# Side chains at the interface of a RecX minibinder

The target was the bacterial regulatory protein RecX, a modulator of the recombinase RecA. The site was a largely helical surface, mixing tyrosines and a methionine with polar side chains and bordered by loops that carry charged residues.

Target sequence: MKKRRRQSPEELPRRGTITKLTHVKRDPDRVSVYIDNTYVGTIYVDRIRELKLNVGSKLTEEGVEKLYHQIKITEGQYIAMNKLSYRHRSVAEIERELRKNRIPDEVIKEVIEYLTSRGYLNDAEFARAMVQTYTHRKVPFGRRAIRSKMIEKGIDRELIESTLNEIEDEDGLARKAADAGIKRYVRYDGKEKREKLAQFLYRKGYSWDTIKEVLDELIPHK

The starting design, a minibinder of 65 residues: MPEEARRLFREALALARNDFQRREILRILWRNYRERFGGDPALLRQYIQGQPFRAYVEWLHDFRR

The predicted pose of the binder on its target:
């Protein structure tokens, strides 16, 4: 009685003979691979064909390692592309998903290189899309808030700053945010209204210099 | 299901080159249509024309040969 599933590299054969290749019932383009009657994973038929492997093939330790590497590459690409089918993702988002699924770091690097070379991942495009998302709202965000969101997505620091520097009219964004937010504070007098709106704009990521300029326009001092 | 959505599903599924690809395309279309688009055919059309969907189909064609 042999196991159907491998969970640890120490449990997998380091060399041996392919004793079984069976199509996956719901995905005939994939085959389940058995080495010395031990299940070692699932791989696409095209990969087995590329490796020129058949039942009866005797694999050295190097040959088995190549096979395991390809099994993990295949798995990593499927996981990544499934996530990407919903929306664009940063490199770091995909790396975290692959690690969550126990894909080895060396495989993750190779999967990321492939996805980037095909244009399926592009952090510069992702960062620019974030700016568009957060500045094209009823209440736009300022640079400080957008920076924090990009840091959470793992975008490189130099790329973050270069992308944020492309924002041409943060003062205009702050005015739009203030116009939308001032309605919340109609019951306050000028001094307290100014203070409340300043806190609102600060929470949206605008600098104090920008906030002061906008409030001087909307709520002039007496 | 609205007639426009059925037409869009048929158009997208025609991109499949085998039964596996057809099932994968159908899976991501249904998941997005129901879960993200709330059954709105206009959002489905935008998705099918967009880069995330097109990249996934391109990957299926390239990777599954």
């Amino acid at each position: 009685m042999k196991k159907r599933r491998r969970q640890s590299p120490e449990e997998l054969p380091r060399r041996g003979t392919i004793t079984k290749l069976t199509h996956v019932k719901r995905d005939p383009d994939r085959v389940s691979v058995y080495i010395d009657n031990t299940y070692v994973g699932t791989i696409y038929v095209d990969r087995i064909r590329e490796l020129k492997l058949n039942v009866g093939s005797k694999l050295t330790e190097e040959g088995v390692e190549k096979l395991y590497h390809q099994i993990k590459i295949t798995e990593g690409q499927y996981i990544a592309m499934n996530k990407l089918s919903y929306r664009h993702r940063s490199v770091a988002e995909i790396e975290r998903e692959l690690r969550k699924n126990r894909i080895p770091d060396e495989v993750i690097k190779e999967v990321i290189e492939y996805l980037t070379s095909r244009g399926y991942l592009n952090d510069a495009e992702f960062a620019r899309a974030m700016v568009q998302t957060y500045t094209h709202r009823k209440v736009p965000f300022g640079r400080r808030a957008i920076r924090s969101k990009m840091i959470e997505k793992g975008i490189d620091r130099e790329l973050i700053e270069s992308t944020l520097n492309e924002i041409e009219d943060e003062d205009g964004l702050a005015r739009k945010a203030a116009d939308a937010g001032i309605k919340r504070y109609v019951r306050y007098d000028g001094k307290e209204k100014r203070e409340k709106l300043a806190q609102f704009l600060y929470r949206k990521g605008y600098s104090w210099d920008t906030i002061k300029e906008v409030l001087d326009e909307l709520i002039p001092h007496k | 299901m609205p007639e426009e959505a059925r037409r869009l599903f048929r158009e997208a599924l025609a991109l499949a080159r085998n039964d596996f690809q057809r099932r994968e395309i159908l899976r991501i279309l249904w998941r997005n249509y129901r879960e993200r688009f709330g059954g709105d055919p206009a959002l489905l059309r935008q998705y099918i024309q967009g880069q995330p969907f097109r990249a996934y189909v391109e990957w299926l064609h390239d990777f599954r040969r």

All the complexes described here were modelled, and every binding outcome is a prediction drawn from those models, not a measurement. Each variant made a single swap in the working design, meaning the best design up to that point.

## The central helical face and the binder's tail

Swapping tyrosine 56 to leucine, in the binder's helix 4, sharply reduced predicted target engagement relative to the starting design. Tyr56 had rested against the target's Met81 and Ser85, whereas the leucine variant could not be placed on the target with confidence. Leucine is hydrophobic but lacks the reach and flat face of a ring, so it probably could not cover the same surface. Tyr56 was kept.

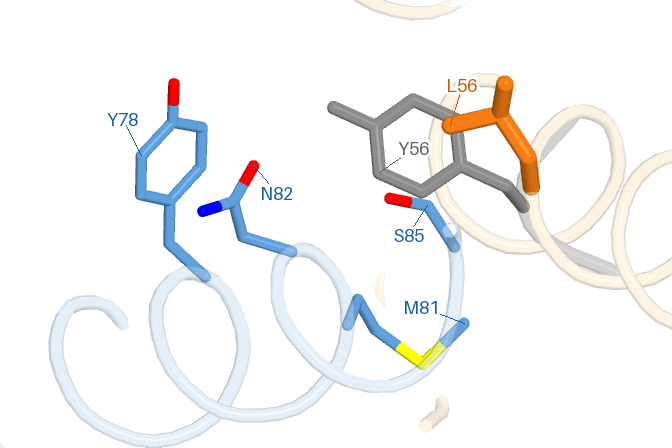
Binder tyrosine 56 to leucine, with the old side chain in gray, the new one in orange, and target residues Tyr78, Met81, Asn82 and Ser85 in blue. Dashes in these pictures mark polar contacts in a single prediction; the text goes by what most predictions agree on, which may be fewer bonds.

With phenylalanine 63 to proline, in the binder's C-terminal tail, predicted binding came out stronger than for the starting design. Phe63 had lain against the target's Tyr44 and Gln77, while proline only grazed target Asp46. The neighbouring binder residue Asp62, however, gained a hydrogen bond to target Tyr114. Removing the bulky ring may have let the tail settle more favorably. This variant became the working design.

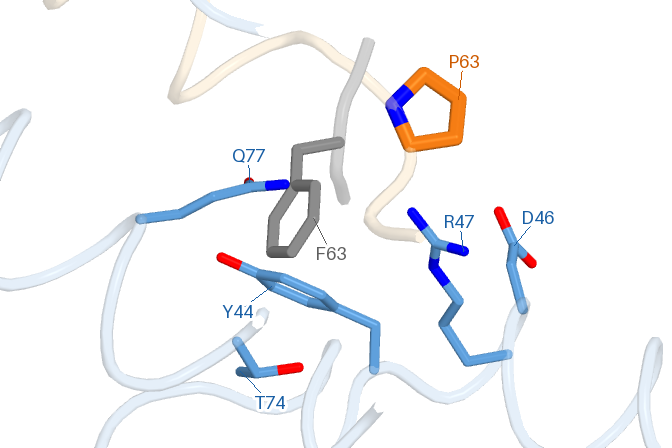
Binder phenylalanine 63 to proline, shown with target Tyr44, Asp46, Arg47 and Gln77.

Between the working design and the variant taking isoleucine 28 to valine in helix 2, neither was predicted to be the better binder. Ile28 sat against target Ser85, and valine, shorter by one carbon, only just reached it. That close fit apparently mattered little when the replacement was also nonpolar and branched. The working design kept Ile28.

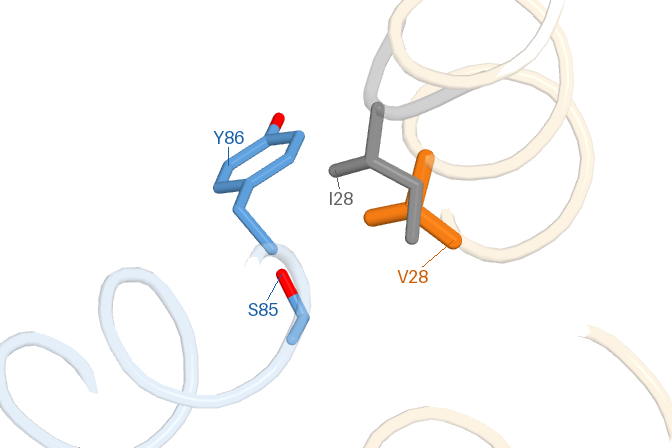
Binder isoleucine 28 to valine, beside target Ser85 and Tyr86.

## The target's His88 and aromatic patch

Changing glutamine 51 to serine, in helix 4, left modelled engagement far below that of the working design. Gln51 had leaned on target His88, and with serine no reliable arrangement of the complex emerged. Both side chains are polar, so the likelier cause was that serine was too short to lie along the histidine ring. The swap was dropped.

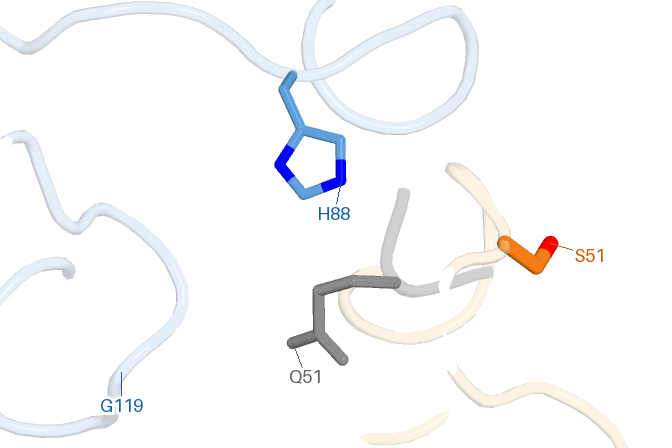
Binder glutamine 51 to serine, near target His88 and Gly119.

With tryptophan 59 to isoleucine, also in helix 4, computed binding came out far weaker than for the working design. Trp59 had nestled among the target's Gln77, Tyr78, Met81, Tyr114 and Tyr120, and had hydrogen bonded to Gln77. The isoleucine variant had no dependable bound structure. An indole offers both a broad aromatic surface and a hydrogen bond donor, and isoleucine presumably could stand in for neither. Trp59 stayed.

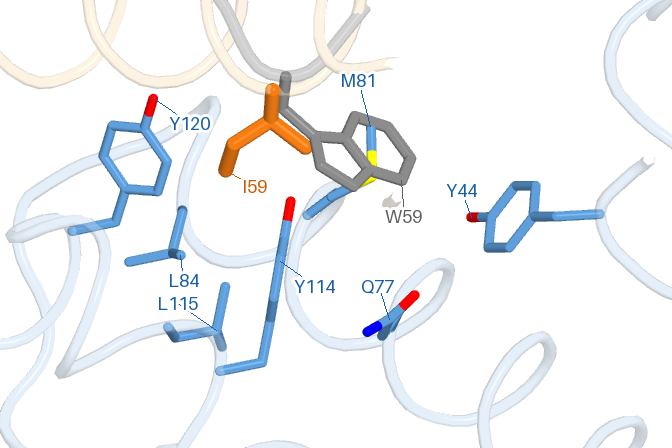
Binder tryptophan 59 to isoleucine, among target Tyr44, Gln77, Met81, Tyr114 and Tyr120.

Of the working design and the variant taking glutamate 58 to aspartate in helix 4, the better predicted binder was the variant. Either acid formed a salt bridge with target Arg118, and either one hydrogen bonded to target Tyr120 and lay against it. The visible difference was that binder Asp62 now also pressed against Arg118. The shorter side chain may have allowed a closer fit at this rim, though its own contacts did not explain the gain. Asp58 was carried forward.

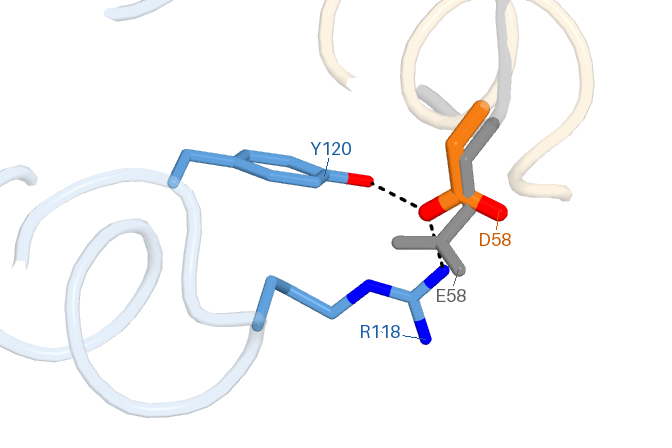
Binder glutamate 58 to aspartate, with target Arg118 and Tyr120.

## Binder helix 2 and the His88 edge

Swapping phenylalanine 20 to alanine, in helix 2, improved predicted engagement relative to the working design. The phenyl ring had lain against Arg26 and Asp27 in a target loop, and alanine met Pro28 of that loop instead. A large hydrophobic ring is an awkward neighbour for an aspartate, while a methyl group suits the nonpolar ring of proline, which may account for the preference. Ala20 joined Asp58 and Pro63 in the working design.

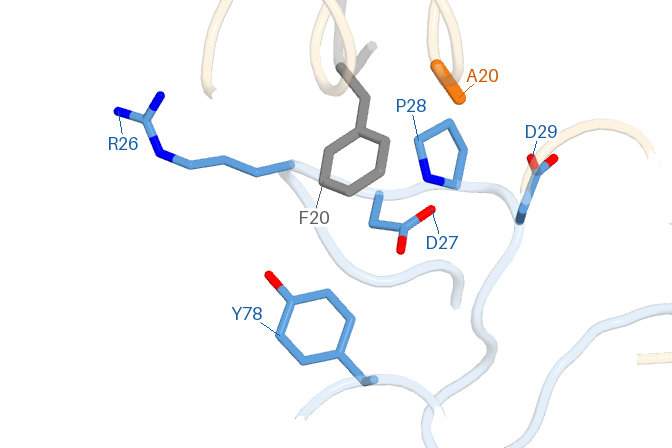
Binder phenylalanine 20 to alanine, beside target Arg26, Asp27, Pro28 and Asp29.

With isoleucine 28 to glutamine, binding was predicted to be weaker than for the working design. In place of isoleucine's nonpolar contact with target Ser85, glutamine made hydrogen bonds to target Asn82 and Ser85. Meanwhile, binder Arg31 lost its hydrogen bond to target Tyr86. An amide must shed water to enter an interface, and the new bonds may not have repaid both that cost and the disturbance to Arg31. Ile28 was retained.

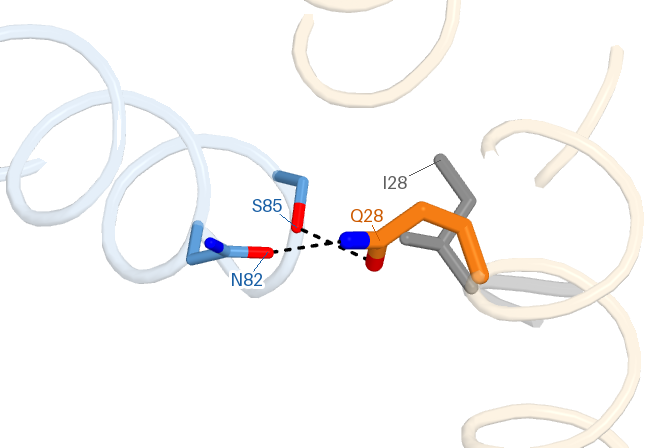
Binder isoleucine 28 to glutamine, with target Asn82 and Ser85.

When glutamine 51 to isoleucine in helix 4 was set against the working design, neither emerged as the better predicted binder. Isoleucine lay against target His88 just as glutamine had. Taken with the serine result, this suggested that the position depended on having enough side chain to meet the ring, with little need for the amide. Gln51 remained in place.

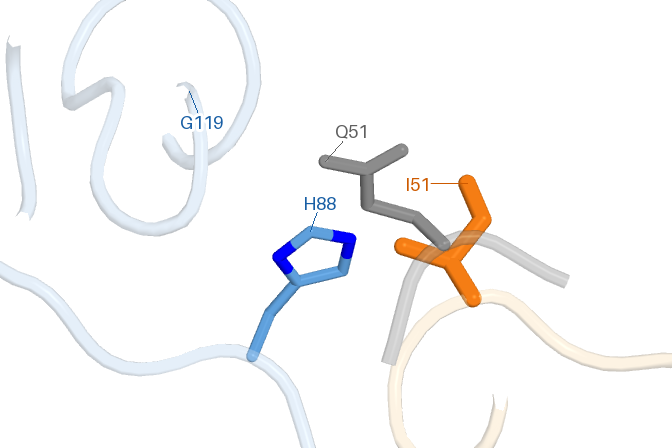
Binder glutamine 51 to isoleucine, near target His88 and Gly119.

Changing glutamine 51 to tyrosine reduced computed engagement relative to the working design. Tyrosine kept the contact with target His88 and reached on to hydrogen bond with the backbone of target Tyr120 and Leu121. Binder Asn32 gained a hydrogen bond to the backbone of target Ser85, and binder Asp62 came to rest on Tyr120 and hydrogen bonded to it.

In exchange, binder Asp58 lost its salt bridge to target Arg118 and its hydrogen bond to Tyr120, and the backbone of binder Trp59 also lost its bond to Tyr120. The long ring seemed to have rearranged how helix 4 met the target, which pointed to a medium-sized residue as the best fit here. The swap was not kept.

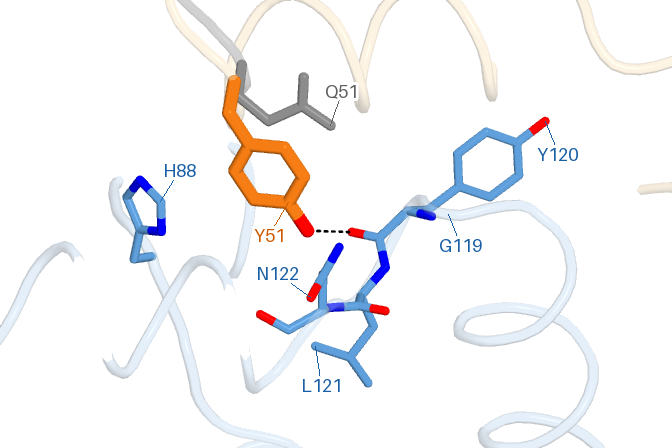
Binder glutamine 51 to tyrosine, with target His88, Gly119, Tyr120 and Leu121.

## The binder's tail and the Arg118 rim

With arginine 65 to threonine, at the binder's C terminus, modelled binding came out much weaker than for the working design. Arg65 had formed a salt bridge with target Asp29, lain against target Tyr44 and hydrogen bonded through its backbone to target Arg47. Threonine only brushed the target's Arg47, Gln77 and Tyr114.

Binder Pro63 picked up a contact with Tyr44, but binder Asp62 lost its hydrogen bond to Tyr114 and its close fit against target Arg118, and binder Asp58 no longer rested on target Tyr120. The long, positive arginine probably tethered the tail and so steadied the residues before it. Arg65 stayed.

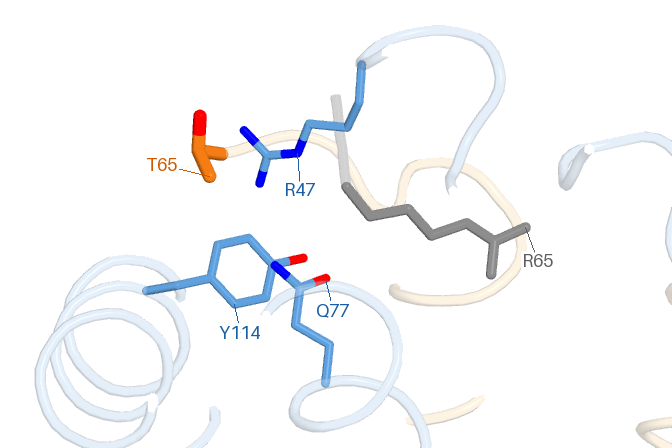
Binder arginine 65 to threonine, shown with target Arg47, Gln77 and Tyr114.

Of the working design and the variant taking aspartate 58 to arginine, neither was expected to bind better. Reversing the charge removed this position's salt bridge with target Arg118, but the new arginine hydrogen bonded to that residue's backbone and still lay against target Tyr120. Binder Asp62 gained a hydrogen bond to Tyr120, while binder Ala55 lost touch with Tyr120 and binder Arg31 with target Tyr86. Gains and losses apparently balanced, so a negative charge at position 58 did not look essential. The working design kept Asp58.

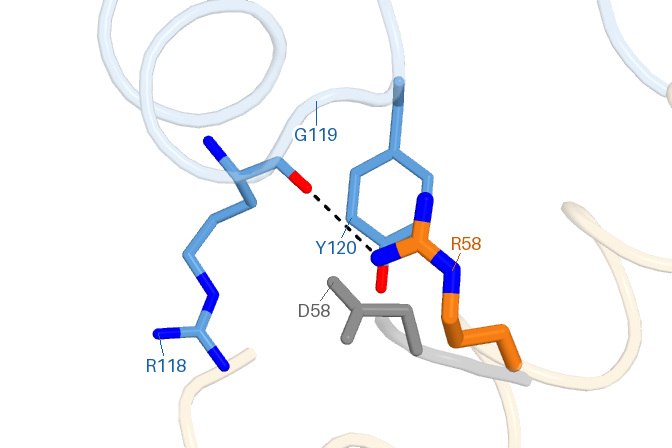
Binder aspartate 58 to arginine, beside target Arg118, Gly119 and Tyr120.

Swapping proline 63 to arginine, in the tail, left predicted engagement comparable to that of the working design. Each residue made only glancing contact with target Asp46. Because such different side chains fared alike, the earlier gain at this position more likely came from removing phenylalanine than from the rigidity of proline. Pro63 was retained.

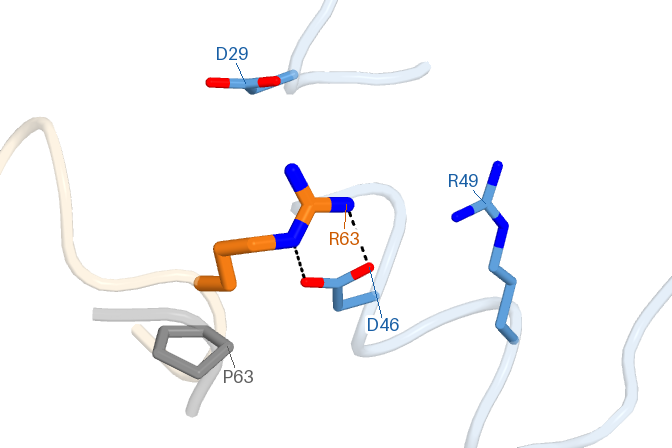
Binder proline 63 to arginine, near target Asp29, Asp46 and Arg49.

## Arginines of helix 2 and the tail

With arginine 31 to methionine, in helix 2, predicted binding came out far weaker than for the working design. Arg31 had hydrogen bonded to the target's Ser85 and Tyr86 while lying against the tyrosine. The methionine variant gave no trustworthy placement on the target. Methionine keeps a long, flexible chain but has no charge or hydrogen bond donors, so the guanidinium group was probably what mattered. The swap was set aside.

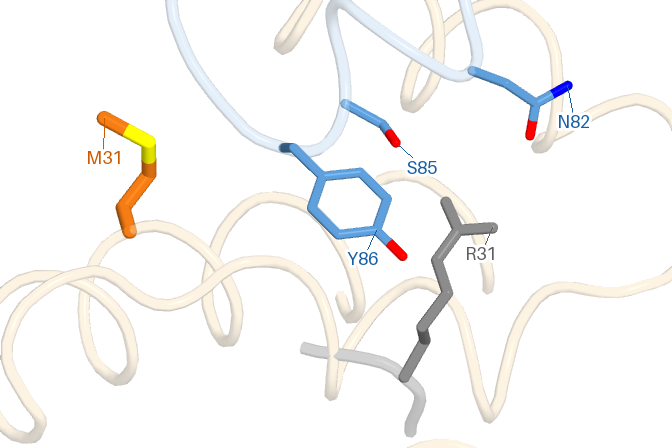
Binder arginine 31 to methionine, with target Asn82, Ser85 and Tyr86.

Between the variant taking arginine 23 to aspartate in helix 2 and the working design, the better predicted binder was the working design, by a wide margin. Arg23 had only skimmed the target's Arg26 and Pro28, and aspartate made a new hydrogen bond to target Tyr78. Elsewhere, binder Asp58 lost its salt bridge to target Arg118 and its hydrogen bond to target Tyr120, and binder Asp62 no longer pressed against Arg118.

The local contacts did not explain so large a drop. One possibility was that a negative charge near the target's Asp27 and Asp29 shifted the binder as a whole. Arg23 was kept.

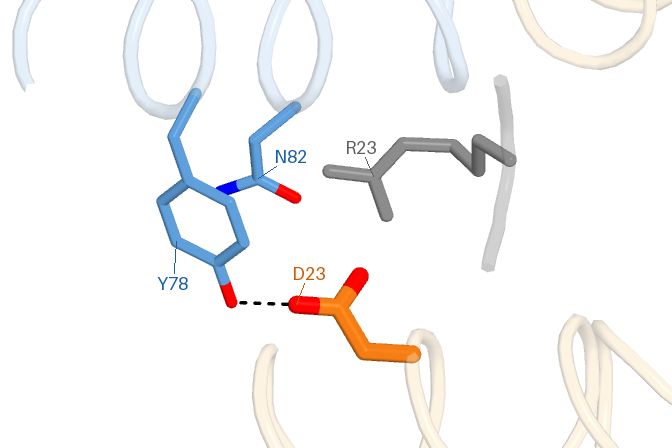
Binder arginine 23 to aspartate, shown with target Tyr78 and Asn82.

Changing arginine 64 to valine, in the tail, lowered modelled engagement relative to the working design. Arg64 had been in only faint contact with the target's Arg47 and Glu50, whereas valine settled against target Arg118. New hydrogen bonds linked binder Arg31 to target Asn82 and binder Asp62 to target Tyr120, and binder Arg65 gained a salt bridge with target Asp27.

Against that, binder Ala55 came away from Tyr120, and binder Asp58 lost its bonds to Arg118 and Tyr120. The nonpolar valine may have drawn the tail into a new position at the expense of helix 4. Arg64 stayed.

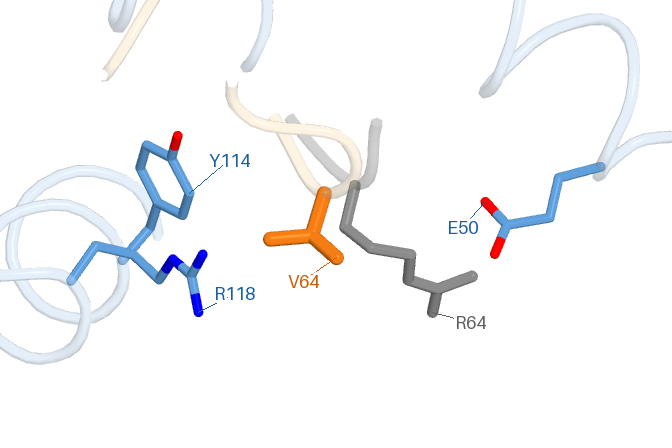
Binder arginine 64 to valine, with target Glu50, Tyr114 and Arg118.

## The whole interface

The best design overall carried phenylalanine 20 to alanine, glutamate 58 to aspartate and phenylalanine 63 to proline. It was predicted to bind far better than the starting design, and its interface was modelled with confidence.

Its sequence: MPEEARRLFREALALARNDAQRREILRILWRNYRERFGGDPALLRQYIQGQPFRAYVDWLHDPRR

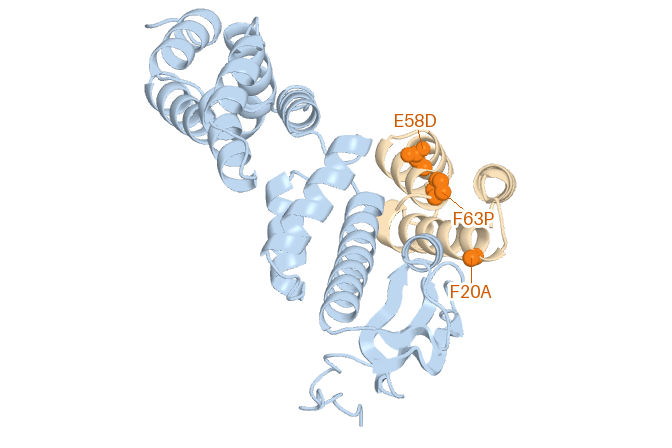
The whole final complex, with the target in pale blue, the binder in pale orange and the side chains that differ from the start as orange spheres.

The predictions favored a binder that set large aromatic side chains on the target's helical face: Tyr56 against target Met81 and Ser85, and Trp59 among the target's tyrosines, with a hydrogen bond to target Gln77. They also strongly favored arginine at binder position 31, facing target Ser85 and Tyr86, and at position 65, reaching target Asp29 and Tyr44. Position 51 did best with a medium-sized side chain, polar or not, against target His88, and position 28 with a branched nonpolar one beside target Ser85.

At the edges of the binder, the predictions preferred alanine to phenylalanine at position 20, and proline or arginine to phenylalanine at 63. At position 58, aspartate outranked glutamate, and arginine served about as well as aspartate. They argued against giving up the rings at 56 and 59 or the arginines at 31 and 65, and against serine or tyrosine at 51, glutamine at 28, aspartate at 23 and valine at 64, even where such swaps brought new hydrogen bonds.